# Designing an antibody Fv against an Asp23/Gls24 family protein

The target was an Asp23/Gls24 family envelope stress response protein from Nocardiopsaceae.

Target sequence: MRGDVASEGRRIADTVSGLPDIEGLSSGSLGTVCTPVPGGRIEGVALRDDSVQVGVVVRLGRPLPEIAADVHDAVLAMVPGRRVHVSIEDVAPDPAGTVTPPVR

Starting heavy and light chains, each numbered sequentially: VH: EVQLQESGPSLVKPSQTLSLTCSVTGVSVSILGVNWIRKFPGNKFEYMGYIYSSGSTDYNPSLKSRISFTRDTSKNQFYLKLNSVTTEDTATYYCAIIAQNIWGAGTTVTVSS VL: DVVMTQSPVSLPVSLGDQASISCRSSQSLVNSMGKNDLHWFLQKPGQSPKLLIYKASNRFSGVPDRFSGSGSGTDFTFKISRVEAEDLGVYFCFQWYQKPYTFGGGTKLEIK

Predicted starting complex, target first:
Amino acid sequence: MRGDVASEGRRIADTVSGLPDIEGLSSGSLGTVCTPVPGGRIEGVALRDDSVQVGVVVRLGRPLPEIAADVHDAVLAMVPGRRVHVSIEDVAPDPAGTVTPPVR
Amino acid sequence: EVQLQESGPSLVKPSQTLSLTCSVTGVSVSILGVNWIRKFPGNKFEYMGYIYSSGSTDYNPSLKSRISFTRDTSKNQFYLKLNSVTTEDTATYYCAIIAQNIWGAGTTVTVSS
Amino acid sequence: DVVMTQSPVSLPVSLGDQASISCRSSQSLVNSMGKNDLHWFLQKPGQSPKLLIYKASNRFSGVPDRFSGSGSGTDFTFKISRVEAEDLGVYFCFQWYQKPYTFGGGTKLEIK
């Protein structure tokens, strides 16, 4: 693994982690969305020659397709010319919305 | 290289609308979301809100009745409007991509008679 | 709203000293994945703010290892192991846990 790939993977992970609606990154149910680095791996970002895949856990609130599009666009802005794939791996409760009216 | 630069009036009278521009180079605003943040005198920051790459907006509730974010993809700019300003809106205003550590230089707005 | 309380307000130091800044939140910042949604920024004189530490303890890319963050829940600490002249400015904690997102009141790091 070259240091350039590790640095790029870290920058993408940092950017996605700092977006609104993002609880954190996830390597997916099979653990495959990751970037190997010396001494470990970067969770939730898989770098390939022509594409980048990111896996995220999102906060409940906005429509999931809108959140996925925002993540897609944020990553695309960092890697123009590559395809970007976004997987929403889980949904977490919105802390501000923890008081939800009863359904019944 | 992505760069942000705020611009707008340095002086606005109370009750008027403050209009600011965030000019973007290095990436299309059509695929960019930005934060708006202001710093009051005395080193007090307030997070104002976010405009998503989709054009959707999320506002601080304390400002929601007075604020709007928009953008123009042909000019590659984001805009902030803050209605009915008072002297308490005197601040330095920033547009930022916080997660990438990309900030405009800030623009200072004084609200005074 | 989550209230963020920083101390001290002003921190005079000599170059080479260790500096320590406290930030306390009015409620826990631990998210559903066990991460603390707390960031540390520096604003140097005449400059825009810059992110130094994200998620309480992770150094942002390019930040020197003399900067560190620690803590969990409601109590957080930012440290500089050996203060250099370029470190002078105002440090802020910022919570990204619950809207509206809020900043601490700032700590001015200055020369004695």

Every structure and change in binding described here came from computation, and none was measured.

## The CDR loops around target P20 and its neighbors

The first variant combined heavy Q100->A with light W96->Y. Heavy Q100, in CDR-H3, lay against target T15 and M78. Light W96, in CDR-L3, covered target G18, L19 and P20 and made a backbone hydrogen bond to target R59. For this variant, the predicted strength of binding shrank sharply. No reliable binding pose emerged. Both side chains became smaller and may have left gaps, though their effects could not be separated.

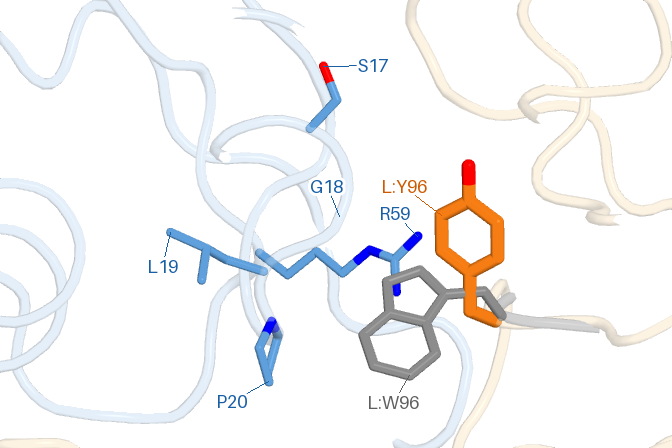
Light W96->Y, overlaid on the earlier pose near target G18, L19, P20 and R59, with the old side chain gray, the new one orange and target residues blue. Here and below, any dashes link polar atoms that lie close in one sampled model; the text follows the consensus of the predictions, so the two can differ.

Heavy Y52->Q came with light Y101->G. In CDR-H2, heavy Y52 rested against target P20, R62 and D70 and hydrogen-bonded to target D21, while light Y101 only grazed target R59. The pair left the Fv a much weaker predicted binder. Its placement on the target became uncertain. Glutamine can form hydrogen bonds but lacks a ring to lay against proline, and the glycine may also have loosened CDR-L3.

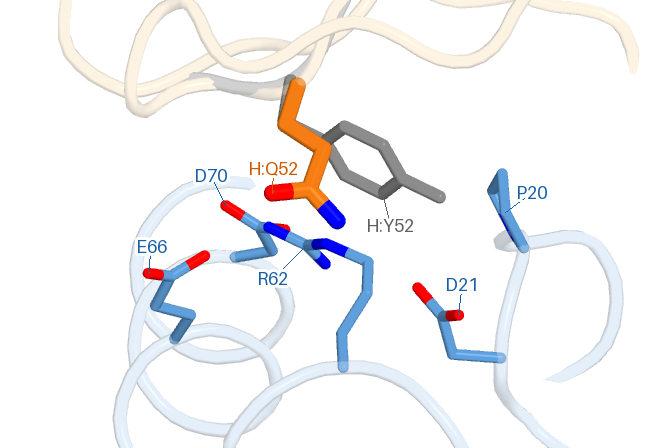
Heavy Y52->Q, overlaid on the earlier pose near target P20, D21, R62 and D70.

Next were heavy I31->M and light S32->I. Heavy I31, in CDR-H1, touched D73, L76 and A77 on a target helix. Light S32, in CDR-L1, hydrogen-bonded to target E23 through both backbone and side chain. Once these substitutions were introduced, the modelled interaction weakened greatly. No dependable pose was found. Isoleucine has no hydroxyl to offer a carboxylate, which is a plausible cause, but the flexible methionine may have contributed.

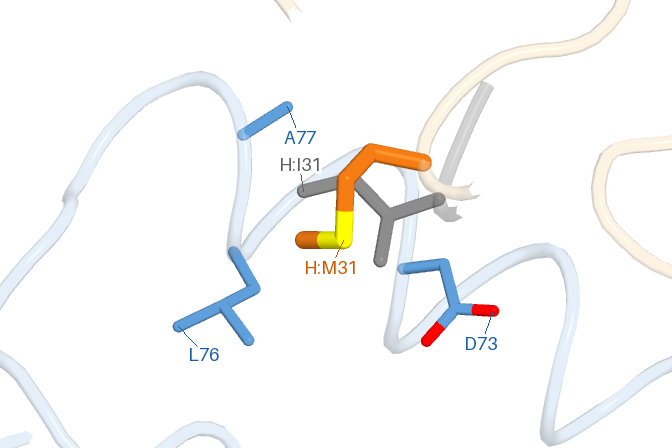
Heavy I31->M beside target D73, L76 and A77.

Heavy S54->E and light K99->N altered the margins of the interface. Heavy S54 brushed target R62 and D70, and light K99 brushed target D21. The predicted verdict was that binding worsened. The Fv adopted a different pose, with heavy E54 hydrogen-bonded to the backbone of target S29 and near the like charge of target E89, and light N99 making no lasting contact. Both substitutions made the Fv more negative, which probably suited the acidic original site poorly. The starting design remained the incumbent.

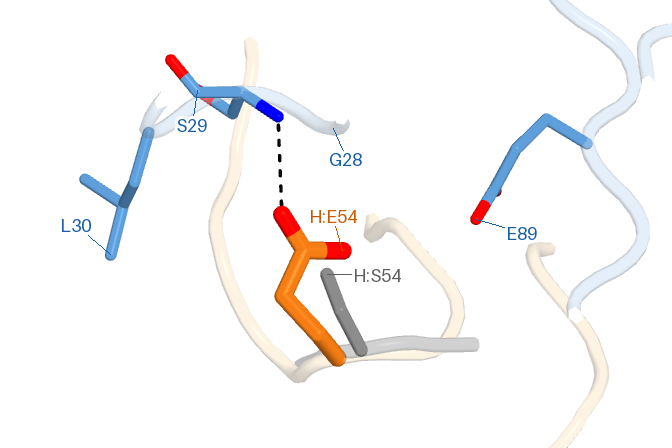
Heavy S54->E near target G28, S29, L30 and E89, with the earlier binder overlaid on the variant's pose.

## The target's acidic helix face and E23 strand

Another variant carried heavy S53->K and heavy Q100->M. Heavy S53 hydrogen-bonded to target D70 and D73, and heavy Q100 touched target T15 and M78. Checked in silico, the pair looked like an upgrade. Heavy K53 lay along target A69, D70 and D73 and formed a salt bridge with that last aspartate, while heavy M100 kept the T15 contact. Heavy A99 gained target L19 and light Y54 gained target S17, although heavy V27 lost target A77 and heavy I31 lost target L76 and A77.

A long cationic side chain suits a helix face lined with aspartates, so the lysine offered a likely explanation, but the methionine may have helped too. Both were carried forward in the new incumbent.

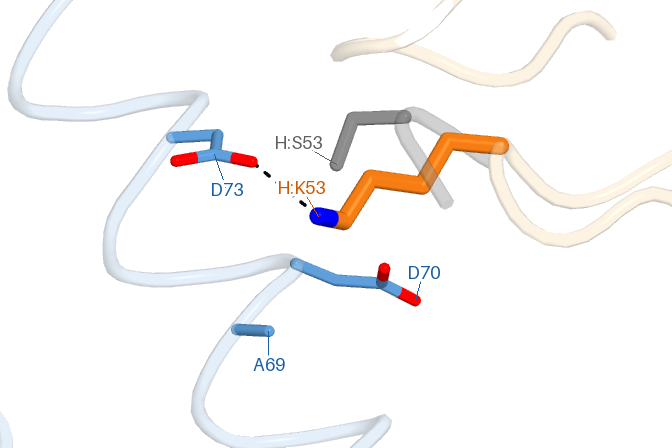
Heavy S53->K beside target A69, D70 and D73.

Light N31->D was tested alone. This CDR-L1 asparagine sat against target E23 and hydrogen-bonded to its backbone. The variant's predicted engagement with the target faded markedly. It had no trustworthy pose. Aspartate has nearly the shape of asparagine, but it lacks the amide hydrogen-bond donor and would put a negative charge beside target E23, already close to light D37. Either difference could explain the loss.

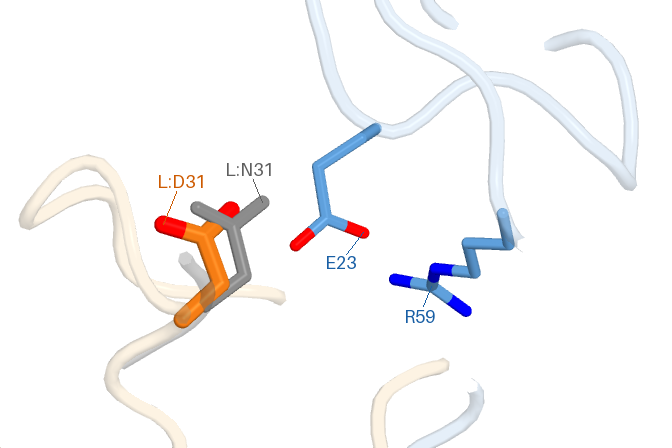
Light N31->D, overlaid on the earlier pose near target E23 and R59.

Heavy Y52->L was paired with light S32->G. In the incumbent, heavy Y52 contacted target P20, D21 and R62, with a hydrogen bond to the aspartate, and light S32 still bonded to target E23. For this variant, the computed strength of binding fell steeply. The complex could not be placed with any certainty. Each substitution removed a hydroxyl from beside a target carboxylate, suggesting that a hydrophobic side chain or a bare backbone was not enough at one or both sites.

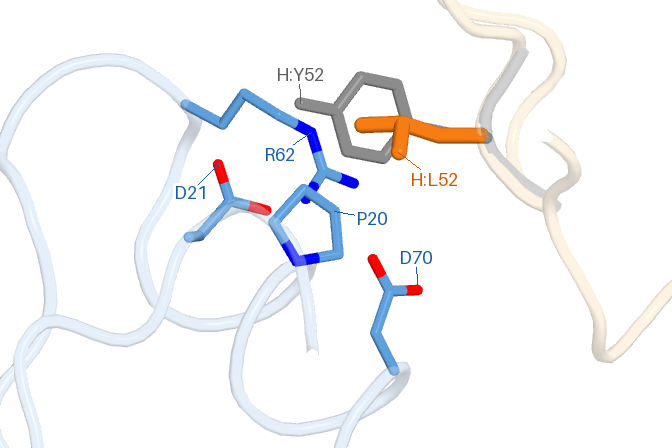
Heavy Y52->L, overlaid on the earlier pose near target P20, D21, R62 and D70.

## Heavy 50 and the charged rim

Heavy Y50->R came with light K99->R. Heavy Y50, in CDR-H2, rested on target P20, and light K99 now only skimmed target V99. Together they left the Fv a far weaker binder in the prediction. Heavy R50 still touched target P20, light R99 formed a salt bridge with target D21, and heavy S54 gained a hydrogen bond to target E66. However, heavy Y52 lost its hydrogen bond to target D21. The new polar contacts apparently did not make up for disturbing the aromatic arrangement around the proline.

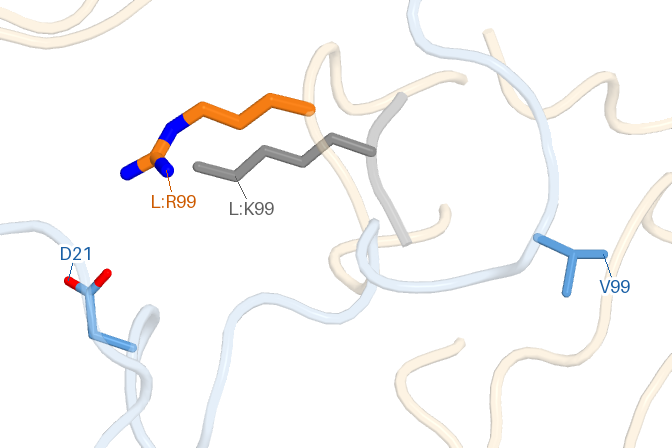
Light K99->R with target D21 and V99.

Heavy Y50->F and light S61->T were both conservative. Heavy Y50 touched target P20, while light S61, in CDR-L2, lay against target R11 and hydrogen-bonded to target D14 through backbone and side chain. Once they were introduced, the predicted interaction weakened. Both new residues kept their predecessors' contacts, so the contacts did not explain the decline.

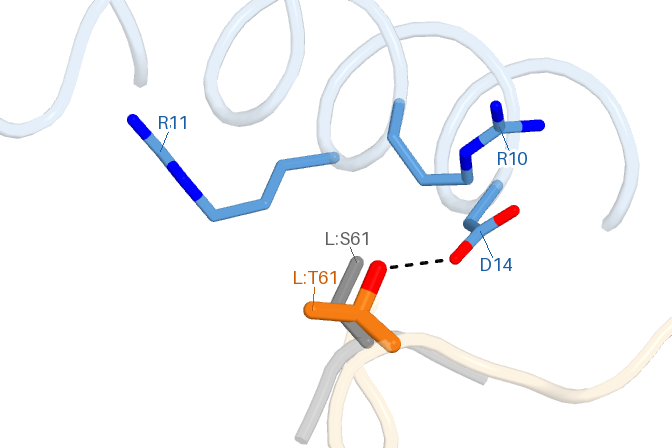
Light S61->T beside target R10, R11 and D14.

Heavy K53->R was then combined with light K99->R. Heavy K53 ran along target A69, D70 and D73, with a salt bridge to D73, and light K99 had only its faint contact with target V99. The computed verdict was that binding improved. Heavy R53 kept the lysine's contacts and added a salt bridge to target D70, whereas light R99 merely brushed target D21. Arginine's broad guanidinium group can span neighboring carboxylates, which plausibly helped, although neither substitution was tested alone.

This variant became the incumbent. Its tolerance of light R99 also pointed to heavy Y50->R as the likelier cause of the earlier loss.

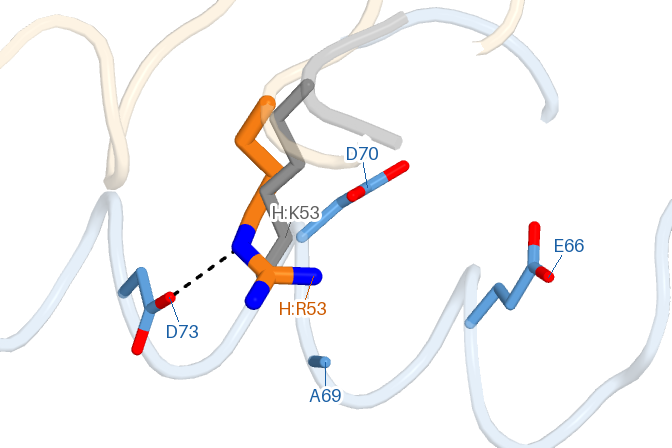
Heavy K53->R beside target E66, A69, D70 and D73.

## CDR-H2 and its neighbors

Heavy I31->M and heavy Y52->L were next tried together. Heavy I31 by now touched only target D73, while heavy Y52 lay against target P20 and R62 and bonded to target D21. In silico, this looked like a major downgrade. No credible pose resulted. Each substitution had already appeared in a poorly ranked variant, so the blame stayed ambiguous, though the tyrosine had more contacts to lose.

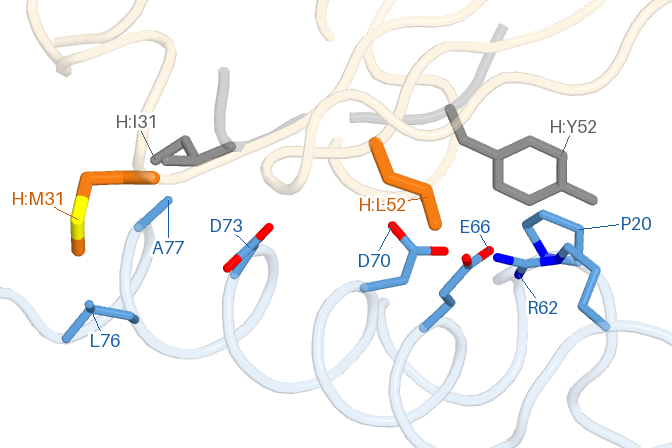
Heavy Y52->L and heavy I31->M near target P20, R62, D70, D73 and A77.

Heavy Y50->W, on its own, enlarged the ring resting on target P20. The variant's engagement with the target was predicted to fade severely. Heavy W50 still touched the proline, and light R99 gained a salt bridge to target D21 while approaching the like charge of target R62. Meanwhile, heavy Y52 lost its hydrogen bond to target D21, heavy R53 its salt bridge to target D70, and heavy M100 its contact with target T15. The indole probably pushed its neighbors out of register, showing how a substitution can keep its own contact and still cost others.

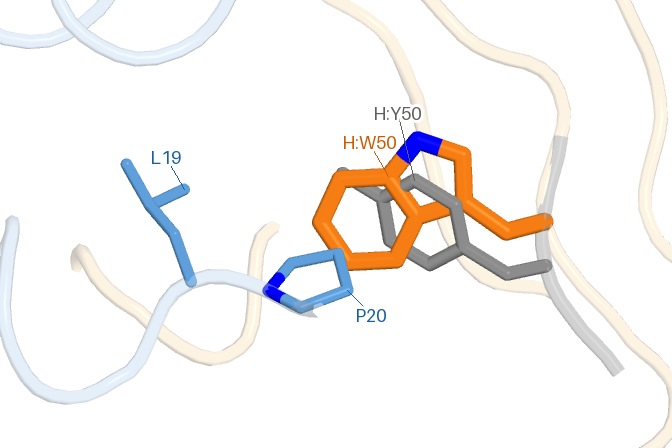
Heavy Y50->W beside target L19 and P20.

Heavy Y52->Q and heavy R53->Q changed adjacent residues. The tyrosine engaged target P20, D21 and R62, and the arginine formed salt bridges with target D70 and D73. For the double glutamine variant, the expected strength of binding dropped sharply. The Fv had no well-defined pose. Neutral amides presumably could not stand in for both an aromatic face and a positive charge.

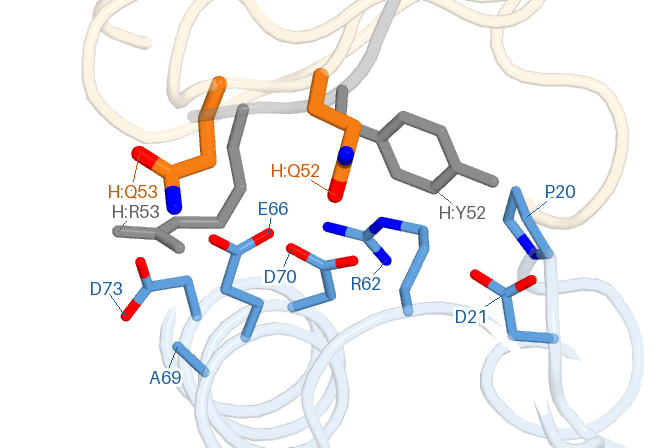
Heavy R53->Q and heavy Y52->Q, overlaid on the earlier pose near target P20, D21, R62, D70 and D73.

Heavy Y50->R and heavy Y52->A replaced both tyrosines that touched target P20, including the one bonded to target D21. They left the Fv a much weaker modelled binder. The pose shifted, with heavy R50 forming a salt bridge to target D70 but sitting near the like charge of target R62, and heavy A52 only skimming target D70. Heavy S56 gained a hydrogen bond to target E66, and light K55 bonded to the backbone of target S17 and I22. Heavy I31, L32 and R53 lost their packing against target D73, A74 and D70, respectively. Without the rings, the Fv seemed to have lost an anchor that scattered polar contacts could not replace.

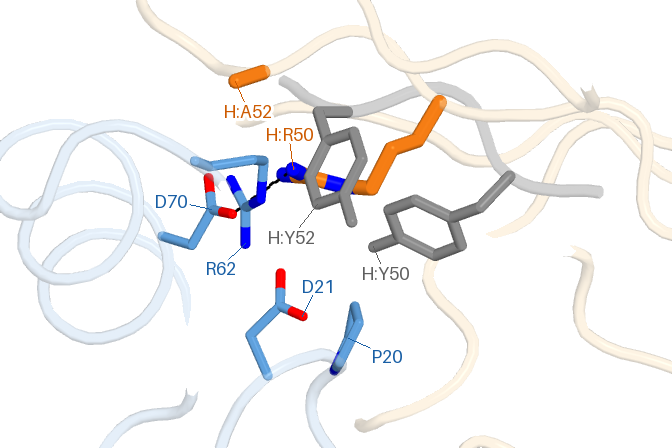
Heavy Y52->A and heavy Y50->R near target P20, D21, R62 and D70.

## CDR-H1 and CDR-H3 against the target helices

Heavy I31->L changed only the branching of a side chain that touched target D73. Once it was introduced, the predicted interaction strengthened. Heavy L31 kept that contact and also reached target A77, while light R99 gained a salt bridge to target D21. Leucine branches farther from the backbone than isoleucine and is less flexible than methionine, which may have fitted it to the shallow surface at the target alanine. It was carried into the new incumbent.

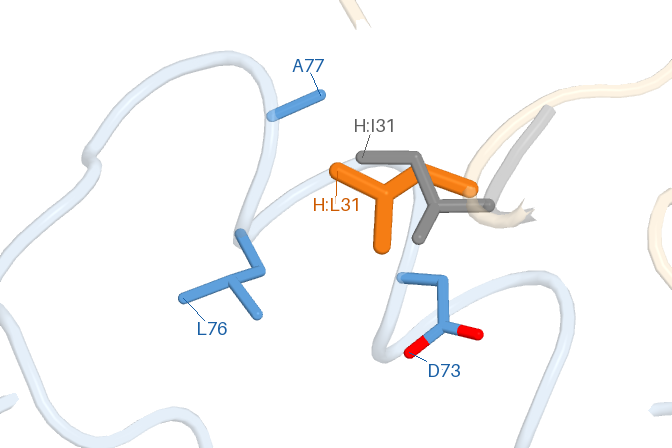
Heavy I31->L beside target D73, L76 and A77.

Heavy Y50->F was combined with heavy A99->M. Heavy Y50 lay on target P20, and heavy A99, in CDR-H3, nestled against target T15, G18 and L19. The predicted verdict was that binding worsened greatly. Heavy F50 retained the proline contact, but heavy M99 touched target D14 and G18 and no longer T15 or L19. Light Y54 lost target S17, and light S61 lost its backbone hydrogen bond to target D14. Methionine was probably too large for this close approach, although the phenylalanine may have shared the blame.

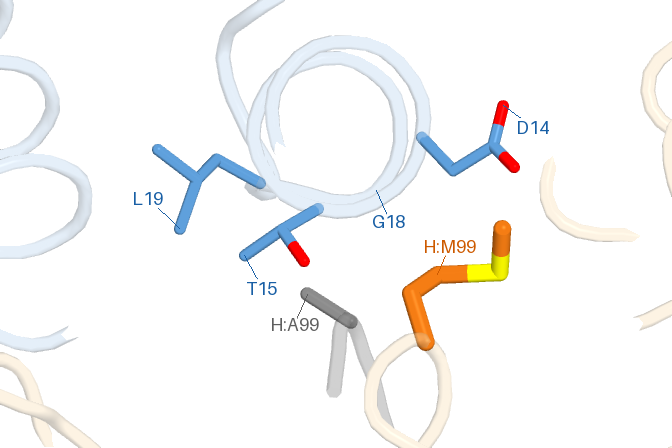
Heavy A99->M beside target D14, T15, G18 and L19.

## The interface as a whole

The best design carried heavy I31->L, heavy S53->R, heavy Q100->M and light K99->R, and was predicted to bind far better than the start, in a well-defined pose.

Final sequences: VH: EVQLQESGPSLVKPSQTLSLTCSVTGVSVSLLGVNWIRKFPGNKFEYMGYIYRSGSTDYNPSLKSRISFTRDTSKNQFYLKLNSVTTEDTATYYCAIIAMNIWGAGTTVTVSS VL: DVVMTQSPVSLPVSLGDQASISCRSSQSLVNSMGKNDLHWFLQKPGQSPKLLIYKASNRFSGVPDRFSGSGSGTDFTFKISRVEAEDLGVYFCFQWYQRPYTFGGGTKLEIK

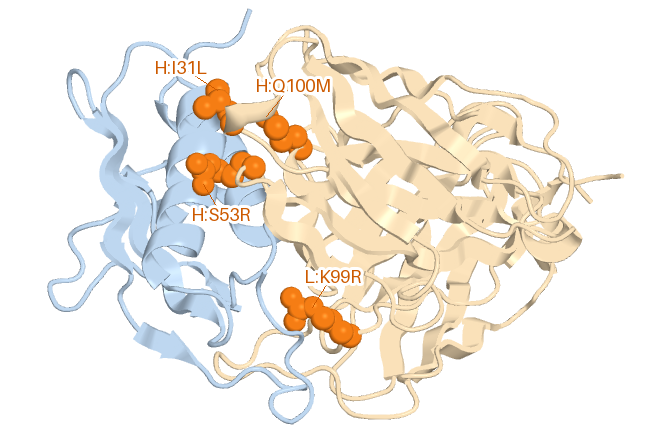
The final complex, with the target pale blue, the binder pale orange and the side chains that differ from the start as orange spheres.

On the target's acidic helix, the predictions favored a long positive side chain at heavy 53, where arginine ultimately formed salt bridges with target E66, D70 and D73. Beside it, they favored leucine at heavy 31, against target D73 and A77. Around target P20 and D21, they favored tyrosine at heavy 50 and 52. Every variant replacing either ranked lower, although heavy 52 was never changed alone.

At target E23, the predictions favored neutral hydrogen-bond donors, light N31 and probably light S32. Near target G18, they appeared to favor the small heavy A99 and the broad light W96. Heavy M100, against target T15 and M78, and light R99, paired with target D21 and D94, belonged to the best design, though their separate contributions were unknown.

The predictions argued against adding negative charge near the target's carboxylates, crowding heavy 50 or heavy 99, and giving up the rings at target P20 in exchange for new polar contacts.